# Reading a minibinder interface on RsfS

The binder covers a stretch of the bacterial ribosomal silencing factor RsfS that takes in an exposed face of its sheet, a serine-rich loop and a helical segment near the C-terminus.

Target sequence: MEMSAEKLVQLIAQRVYDRKGFNIMAIDVREVSSITDFLLIAEGNIERHVVAISEDIQDCMREIGEKPFRVEGRENGDWLVLDYLNIMIHLFIPEMREKYQLEKLWSNGKIVDLHIETDKSKSNAI

Starting binder, 90 residues: DESDEEENLINKYKSLEALLAEIKNADEDEQVKILQEIYDAIKAAMESPHLSSMMRYYFRRVVEYLSKLFSGSTNSKIKDLISKMSKLVQ

Co-folded model of the target and the binder:
């Protein structure tokens, strides 16, 4: 039985957090977009960090048998897209995230509860 | 002003998504009109030497979606517009 797209978004978000990505959010756009179902948006500190996060996401997805339909922006690393068709992942450096505020294009979508386990959350798990 | 350029980009993006939502439920005559609007918008944007890689990517996904949506169409105007769009974004 395959993982749902929402659960997969949650898994990806956790991997981004674990690799020190930040400002992580996901939007359910199924009612407001014709070209995808979910957007995941996050930041890395610098271009190389963004690229490293993208590589970890791809490793994670490969383990469950998913290959990206397309990868764009890897050469520069300031705005990188991992496109899995029904899930689009946008990774930015902070300057580019702040400049474009991509999440505002999809402000009429529904925020996804990511359930990310943070250091505070993990320390309370006894 | 950077905020004017960013707002213009946001508006164009939302306009294309609105057209995509509209075309899904339109009759054939209206579908031709909407496809013409989409083609004209993409053509105008693609003529800019400063079009970002991300916007080029978005336009390819829009055209791929439309090509799939109308793959069974027998309307020659629709097929012609899809063909022209495909050449434009490749």
């Amino acid at each position: 039985m395959e993982m749902s797209a929402e659960k997969l978004v949650q898994l990806i978000a956790q991997r981004v957090y674990d690799r020190k990505g930040f400002n992580i959010m996901a939007i359910d756009v199924r009612e407001v977009s014709s070209i995808t179902d979910f957007l995941l948006i996050a930041e890395g500190n610098i271009e190389r960090h963004v690229v490293a996060i993208s590589e970890d996401i791809q490793d994670c997805m490969r383990e469950i048998g998913e290959k990206p339909f397309r990868v764009e922006g890897r050469e520069n690393g300031d705005w990188l897209v991992l496109d899995y068709l029904n899930i689009m992942i946008h990774l930015f450096i902070p300057e580019m995230r702040e400049k474009y505020q991509l999440e505002k294009l999809w402000s009429n979508g529904k925020i996804v509860d990511l359930h990310i386990e943070t250091d505070k959350s993990k320390s309370n798990a006894i | 002003d950077e905020s004017d350029e960013e707002e213009n980009l946001i508006n164009k993006y939302k306009s294309l998504e609105a057209l995509l939502a509209e075309i899904k439920n339109a009759d054939e005559d209206e579908q031709v009109k909407i496809l013409q609007e989409i083609y004209d918008a993409i053509k105008a944007a693609m003529e800019s030497p400063h079009l970002s890689s991300m916007m080029r990517y978005y336009f390819r996904r829009v055209v791929e979606y439309l090509s799939k949506l109308f793959s069974g169409s027998t309307n020659s105007k629709i097929k012609d517009l899809i063909s022209k769009m495909s050449k434009l974004v490749q």

Binder helix 1 runs past the target's S33 and S34 loop and its L105 and W106. Helix 3 crosses the sheet, where hydrophobic W79, V81 and M88 sit beside charged R70, E72 and D83.

All structures and binding effects here are computational predictions, with no experimental measurements involved. Each variant is built on and compared with the baseline, meaning the best design so far.

## Helix 1 and the edge of the sheet

With E6→L/Y13→M in place, the target is predicted to be engaged better than by the starting design. On helix 1, E6 lay against the target's K99, whereas leucine reaches Q101, K104 and L105. M13 keeps the tyrosine's contacts with L105 and W106. Extra nonpolar packing plausibly helps, though neither replacement is isolated. This becomes the baseline.

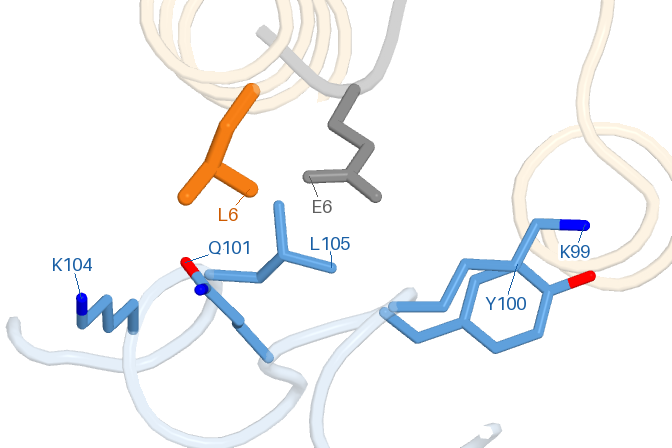
E6→L near target K99, Q101, K104 and L105, with the old side chain gray, the new one orange and target residues blue. Here and below, any dashes link polar atoms that lie close in one sampled model; some don't hold up in repeat predictions, and the text doesn't count them.

For E64→Q, predicted binding is lower. On helix 3, glutamine still touches the target's F69 but cannot form the glutamate's salt bridge with R70. The two side chains are similar in size, so charge is the likely difference.

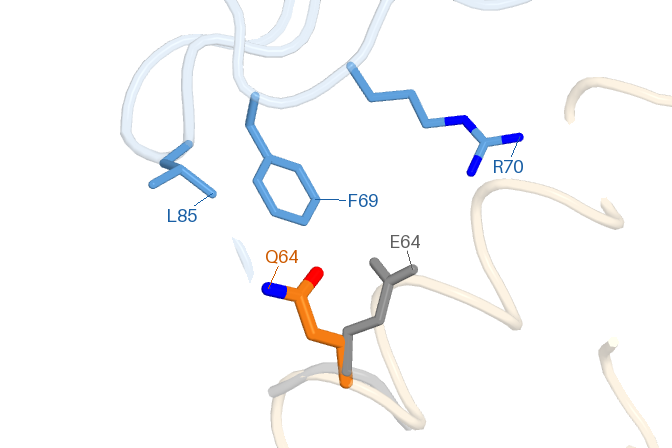
E64→Q beside target F69, R70 and L85.

In the model, K12→G/E17→Q renders the binder less sticky. Position 12 has no lasting target contact either way. E17 hydrogen-bonds to the target's S33 and the backbone of S34, while Q17 gives up both for contact with W106, and the pose shifts. Losing that anchor may explain it, although glycine could also weaken helix 1.

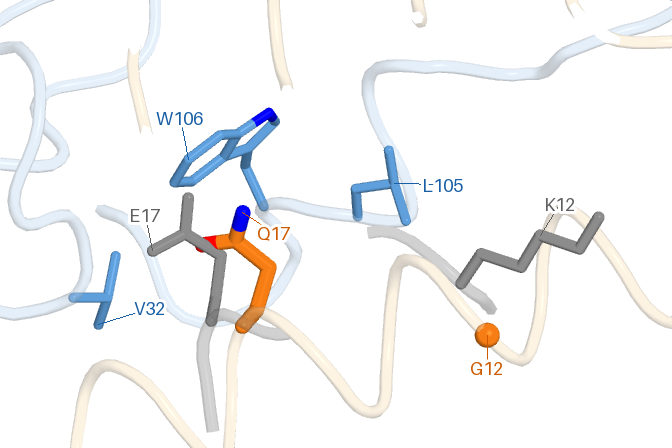
K12→G/E17→Q near target V32, L105 and W106, with the old binder laid onto the new pose.

The L20→K/E64→M variant is expected to be far less able to bind, and no reliable complex emerges. It puts a charge where leucine rested on the target's S34 and removes the acid that paired with R70. Either could contribute.

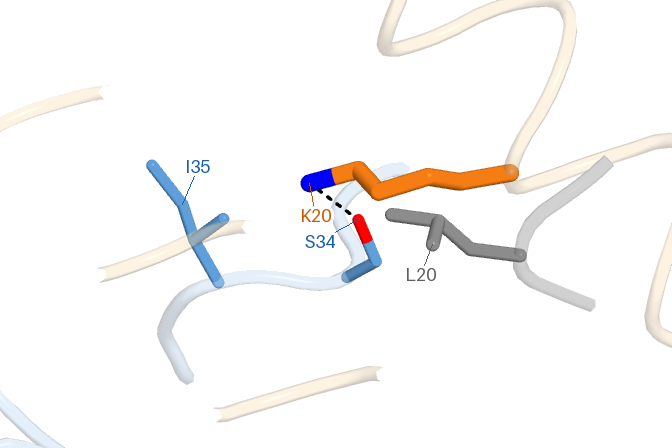
L20→K beside target S34 and I35.

Predicted affinity following M13→F/E17→M/A18→P/R60→K turns out lower. F13 still meets the target's L105 and W106, but M17 trades the loop hydrogen bonds for packing on V32 and W106. K60 lacks the arginine's salt bridge to E72 in this shifted pose. P18 stays clear of the target, though a mid-helix proline may distort the binder. There are too many suspects to single one out.

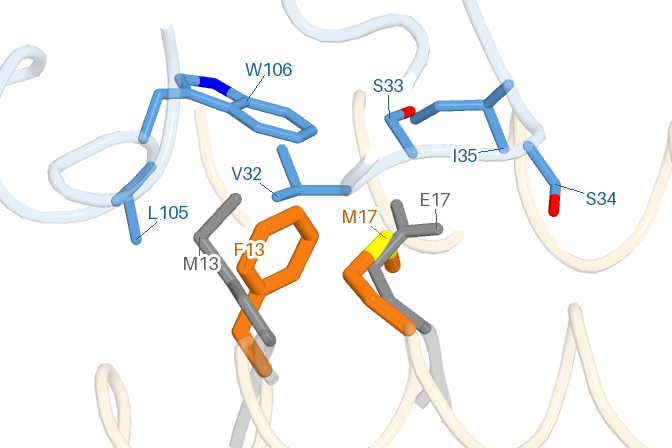
M13→F and E17→M among target V32, S33, S34, L105 and W106.

Where I10→L is made, modelled affinity is about preserved. Both isomers lie against the target's L105, suggesting that the exact branching matters little here. The baseline keeps I10.

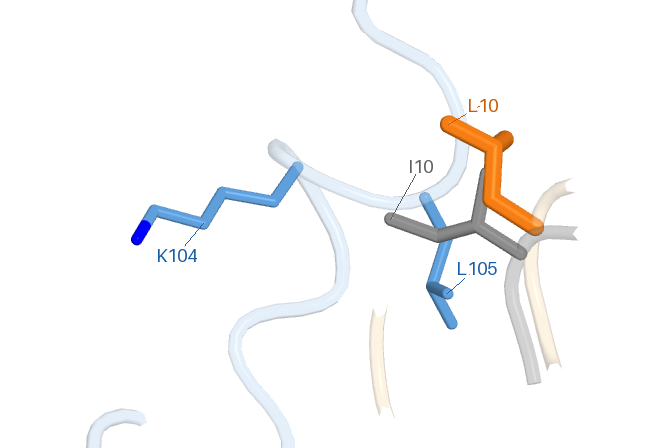
I10→L beside target K104 and L105.

## Around the S33 to I35 loop and its neighbors

With E17→D/Y58→F in place, predicted engagement is far worse than the baseline's, and the binder finds no dependable position. Aspartate shortens the side chain that reached the target's S33 and S34. Phenylalanine removes the hydroxyl from a helix 3 ring that lay against I35 and W106. Both look conservative, and the lost contacts cannot be traced to either one.

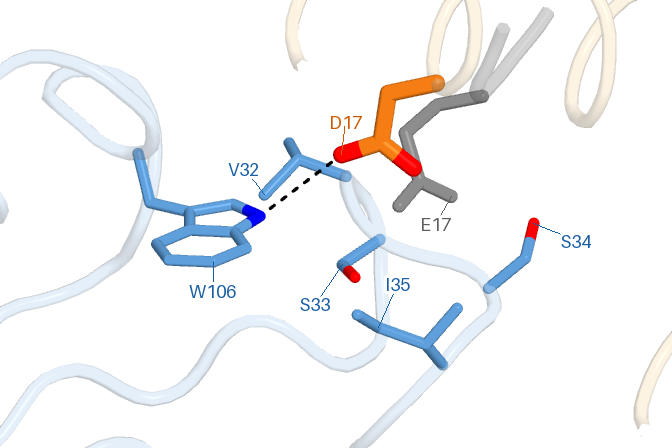
E17→D near target S33, S34, I35 and W106.

For L20→F, computed binding is much lower, with no trustworthy docking arrangement. Leucine sat against the target's S34. Since this replacement comes alone, a fair inference is that the space beside the loop cannot take a rigid aromatic ring, even a hydrophobic one.

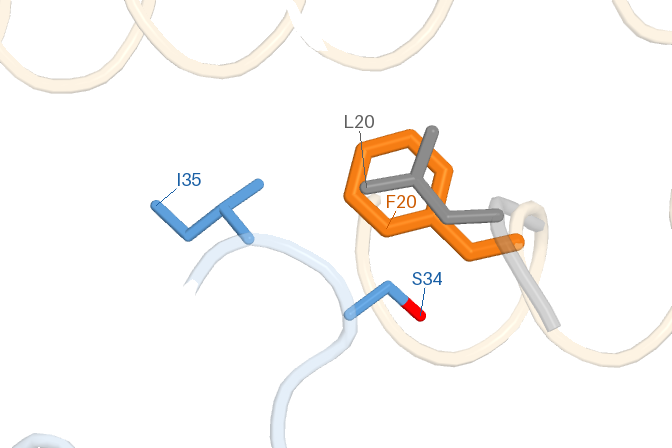
L20→F beside target S34 and I35.

L6→A/L20→V makes the modelled binder less sticky. A6 touches the target's K99 and Y100 instead of Q101, K104 and L105. V20 still reaches S34, but the binder's E17 loses its bond to that residue's backbone. Trimming both leucines may seat helix 1 less snugly.

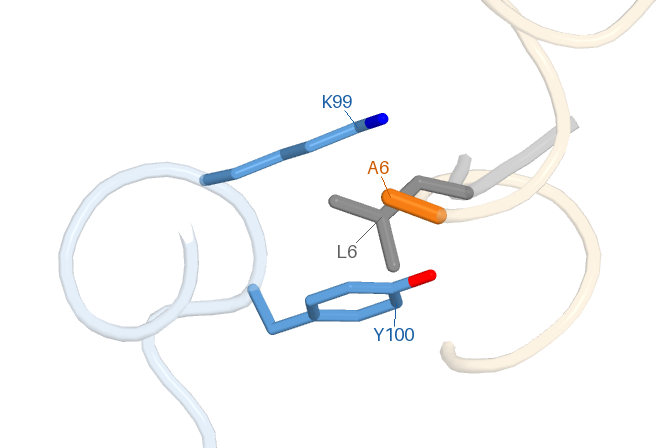
L6→A near target K99 and Y100, with the old binder laid onto the new pose.

## Helix 3 across the sheet

The M13→Y/Y57→N variant is predicted to be far less able to bind, and its placement is uncertain. Y57 spread over the target's E72, V81 and M88 while hydrogen-bonding to D83, and asparagine is too small to do all that. Y13 was tolerated in the starting design, so Y57→N is the likelier cause, though it is not isolated.

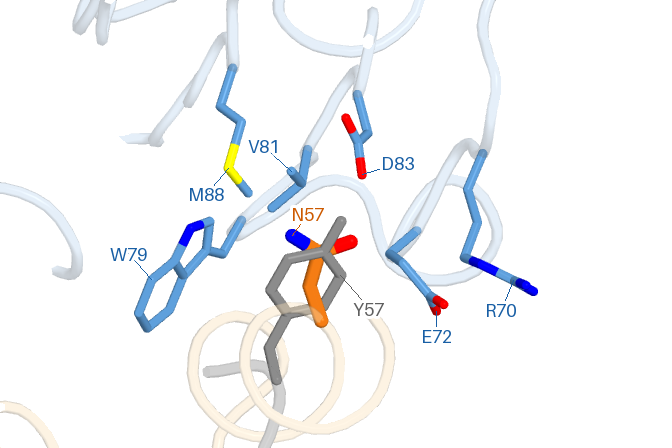
Y57→N over target R70, E72, V81, D83 and M88.

Computed affinity following S53→R/M54→E turns out higher. At the start of helix 3, S53 only grazed the target's W79 and Y100, whereas arginine lies on W79 and forms a salt bridge with D78. E54 keeps the methionine's packing against W79, F92, Y100 and L102 and adds a hydrogen bond to the Q101 backbone. The binder's H50, S52 and M55 also reach Q101. These gains apparently outweigh some lost helix 1 packing, and the pair enters the baseline.

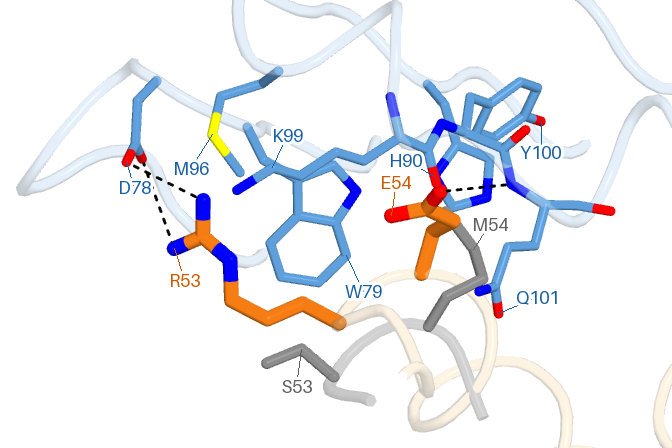
S53→R/M54→E near target D78, W79, Y100 and Q101.

Where R60→Y/R61→Y is made, expected affinity drops sharply and no credible complex forms. R60 paired with the target's E72, despite sitting near the like-charged R70. R61 paired with D83, hydrogen-bonded to the I35 backbone and packed against I35, L85 and M88. Tyrosines supply neither salt bridge, which probably matters over this acidic patch.

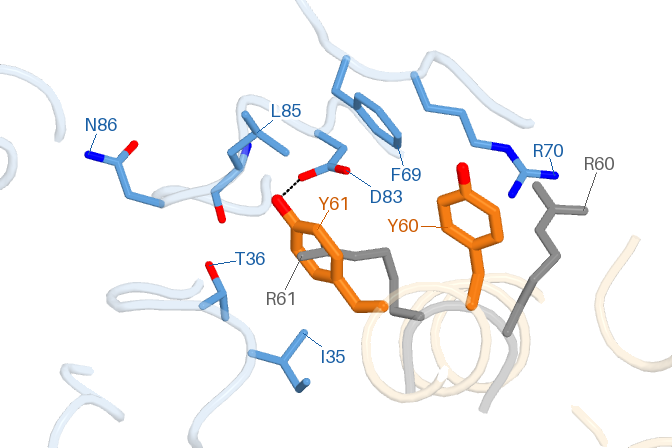
R60→Y/R61→Y near target I35, R70, D83 and L85.

## The flanks of the interface

With K14→Y/M55→Q in place, the target is predicted to be engaged far worse, with no settled binding mode. On helix 1, K14 lay along the target's L105 and hydrogen-bonded to S107. On helix 3, M55 touched Q101 and L102. A ring may fit poorly in place of the flexible lysine, or glutamine may be too polar beside L102.

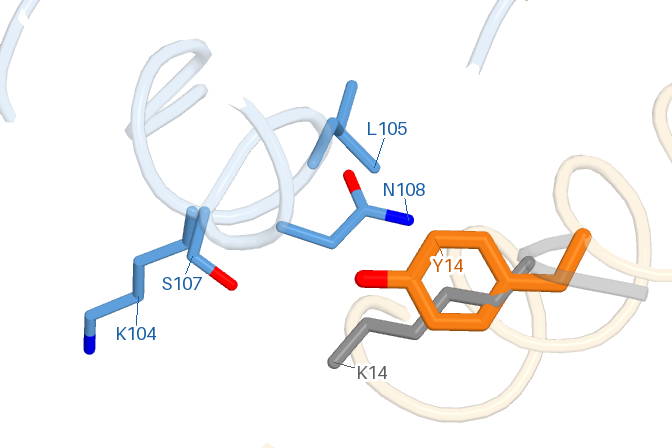
K14→Y near target K104, L105 and S107.

For L51→P/Y65→S, predicted binding is far lower, and the model cannot place the binder reliably. L51, in the loop before helix 3, only brushed the target's Q101, but proline could reshape that loop. Serine removes the ring that covered S34 and I35. Both explanations remain open.

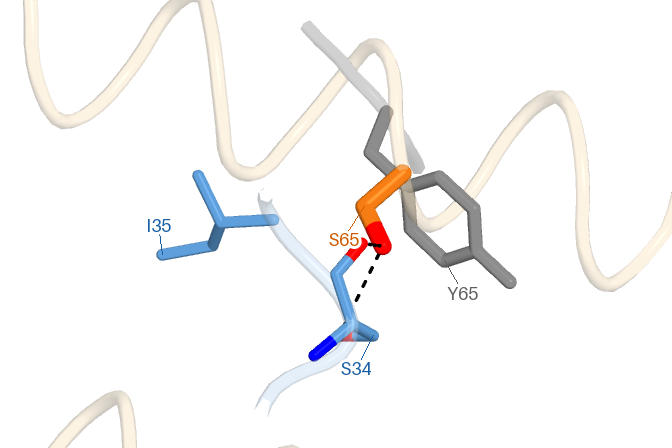
Y65→S beside target S34 and I35.

Y65→W leaves the binder less sticky in the prediction. Tryptophan keeps the packing on the target's S34 and I35 and even adds a hydrogen bond to the S34 backbone. At the other end of helix 3, however, the binder's H50 and S52 lose their bonds to Q101, and R53 loses D78. The larger ring may nudge the helix, so that a local gain costs more elsewhere.

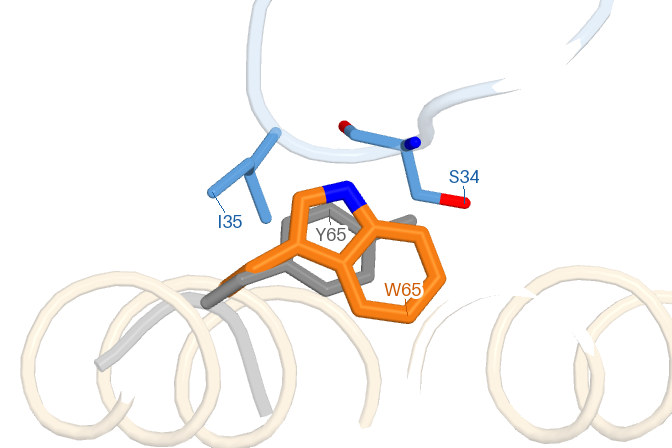
Y65→W against target S34 and I35.

## The aromatic pocket and the L105 patch

The E54→P variant is expected to be better able to bind. Proline occupies the same pocket of target W79, F92, Y100 and L102. The hydrogen bonds from binder positions 50, 52 and 54 to Q101 disappear, while S52 now meets Y100 and R53 hydrogen-bonds to it. Proline often suits the first turn of a helix, and it probably fits this nonpolar pocket better than a charge does. P54 is carried forward.

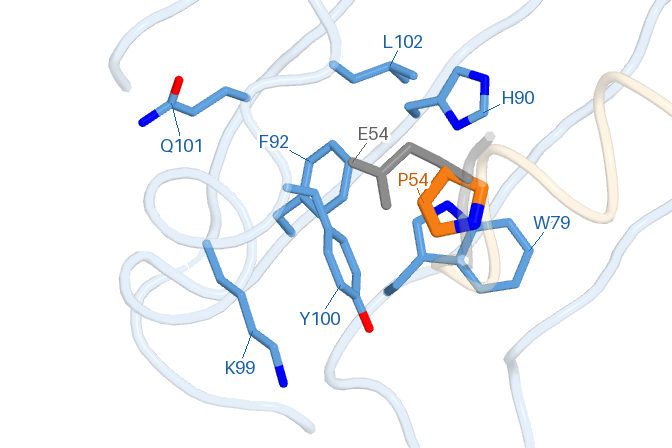
E54→P among target W79, F92, Y100 and L102.

Modelled affinity following I10→L/E17→D/Y57→F/Y58→L turns out far lower. L10 keeps the target's L105 but not K104. D17 retains the bonds to S33 and S34, so aspartate can reach the loop. F57 keeps most of the tyrosine's packing but cannot hydrogen-bond to R70 and D83. L58 loses I35 and W106 and only skims M88 and L102. The two tyrosines look like the main losses, though neither is tested alone.

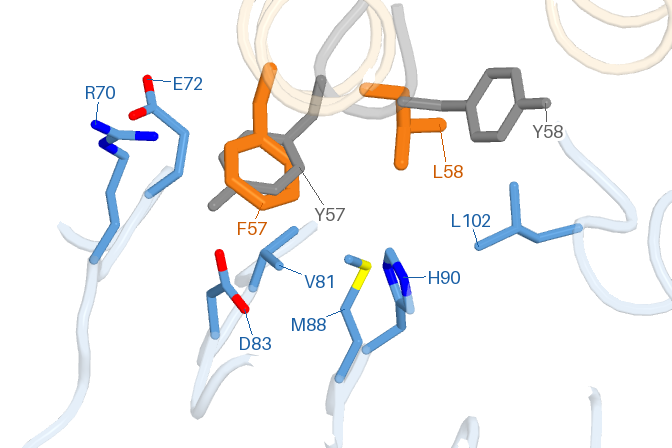
Y57→F/Y58→L near target R70, D83, M88 and L102.

Where I10→F/R53→E is made, predicted affinity slips. F10 makes only glancing contact with the target's Y100, Q101 and L105, where isoleucine packed on K104 and L105. E53 gives up D78, W79 and Y100 and sits near the like-charged E72. The binder's P54 also loses much of its pocket. The charge reversal plausibly unseats this end of helix 3.

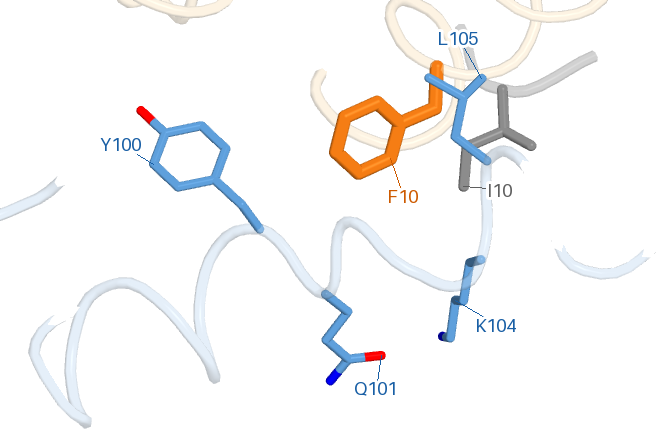
I10→F near target Y100, Q101, K104 and L105.

With I10→F/F59→L/R60→K/V89→T in place, predicted engagement is better than the baseline's. This time F10 packs on the target's Q101, K104 and L105, which points toward E53 as the previous variant's problem. K60 keeps the salt bridge to E72. Elsewhere on the binder, K14 gains a hydrogen bond to the K104 backbone and Y58 meets L105. L59 and T89, the latter on helix 4, make no lasting target contact. Fuller coverage of L105 may explain the gain, but the credit cannot be divided. All four replacements are kept.

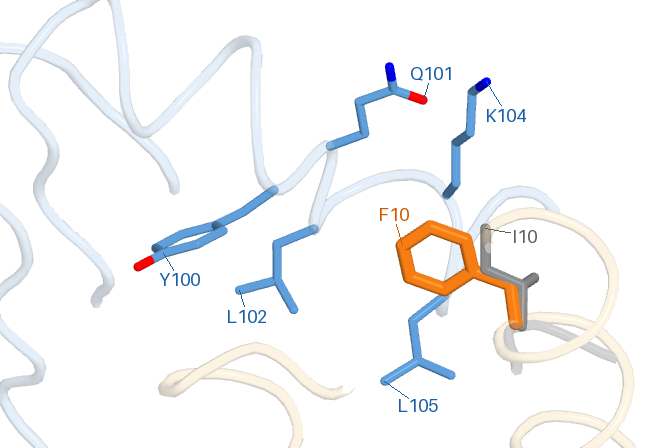
I10→F beside target Q101, L102, K104 and L105.

## What RsfS wants from a binder

That last variant is the best overall, with a confidently modelled interface and far better predicted binding than the start. It carries E6→L/I10→F/Y13→M/S53→R/M54→P/F59→L/R60→K/V89→T.

Final sequence: DESDELENLFNKMKSLEALLAEIKNADEDEQVKILQEIYDAIKAAMESPHLSRPMRYYLKRVVEYLSKLFSGSTNSKIKDLISKMSKLTQ

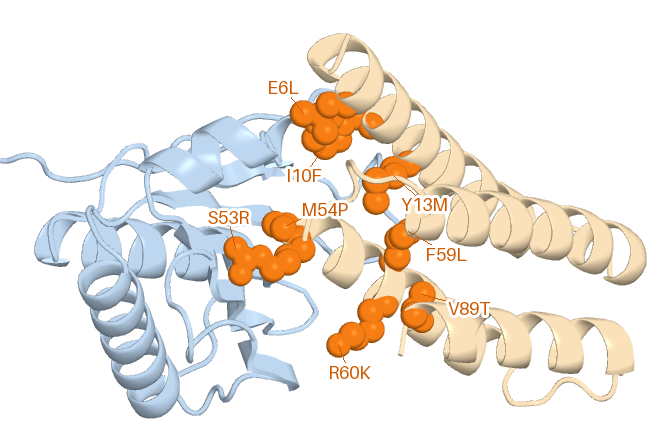
The whole final complex, with the target pale blue, the binder pale orange and side chains that differ from the start as orange spheres.

On helix 3, the predictions favor arginine at 53 for the target's D78 and W79, followed by proline at 54 in the aromatic pocket. They favor tyrosine at 57, whose ring covers the sheet while its hydroxyl reaches R70 and D83, and tyrosines at 58 and 65 against L105/W106 and S34/I35, respectively. The preferred charges mirror the target's: lysine or arginine at 60 for E72, arginine at 61 for D83, and glutamate at 64 for R70.

On helix 1, they favor a hydrophobic side chain at 10 and lysine at 14 around the target's K104 and L105, glutamate at 17 for the serine loop, and leucine at 20. L6 and M13 arrived with an early gain but are not among the final interface contacts.

The clearest things to avoid, each predicted to hurt on its own, are neutralizing binder position 64, putting phenylalanine at 20 and enlarging 65 to tryptophan. Combined replacements also argue, less directly, against an acid at 53, giving up the acid at 17, removing the positive charges at 60 and 61, or stripping down the tyrosines at 57, 58 and 65.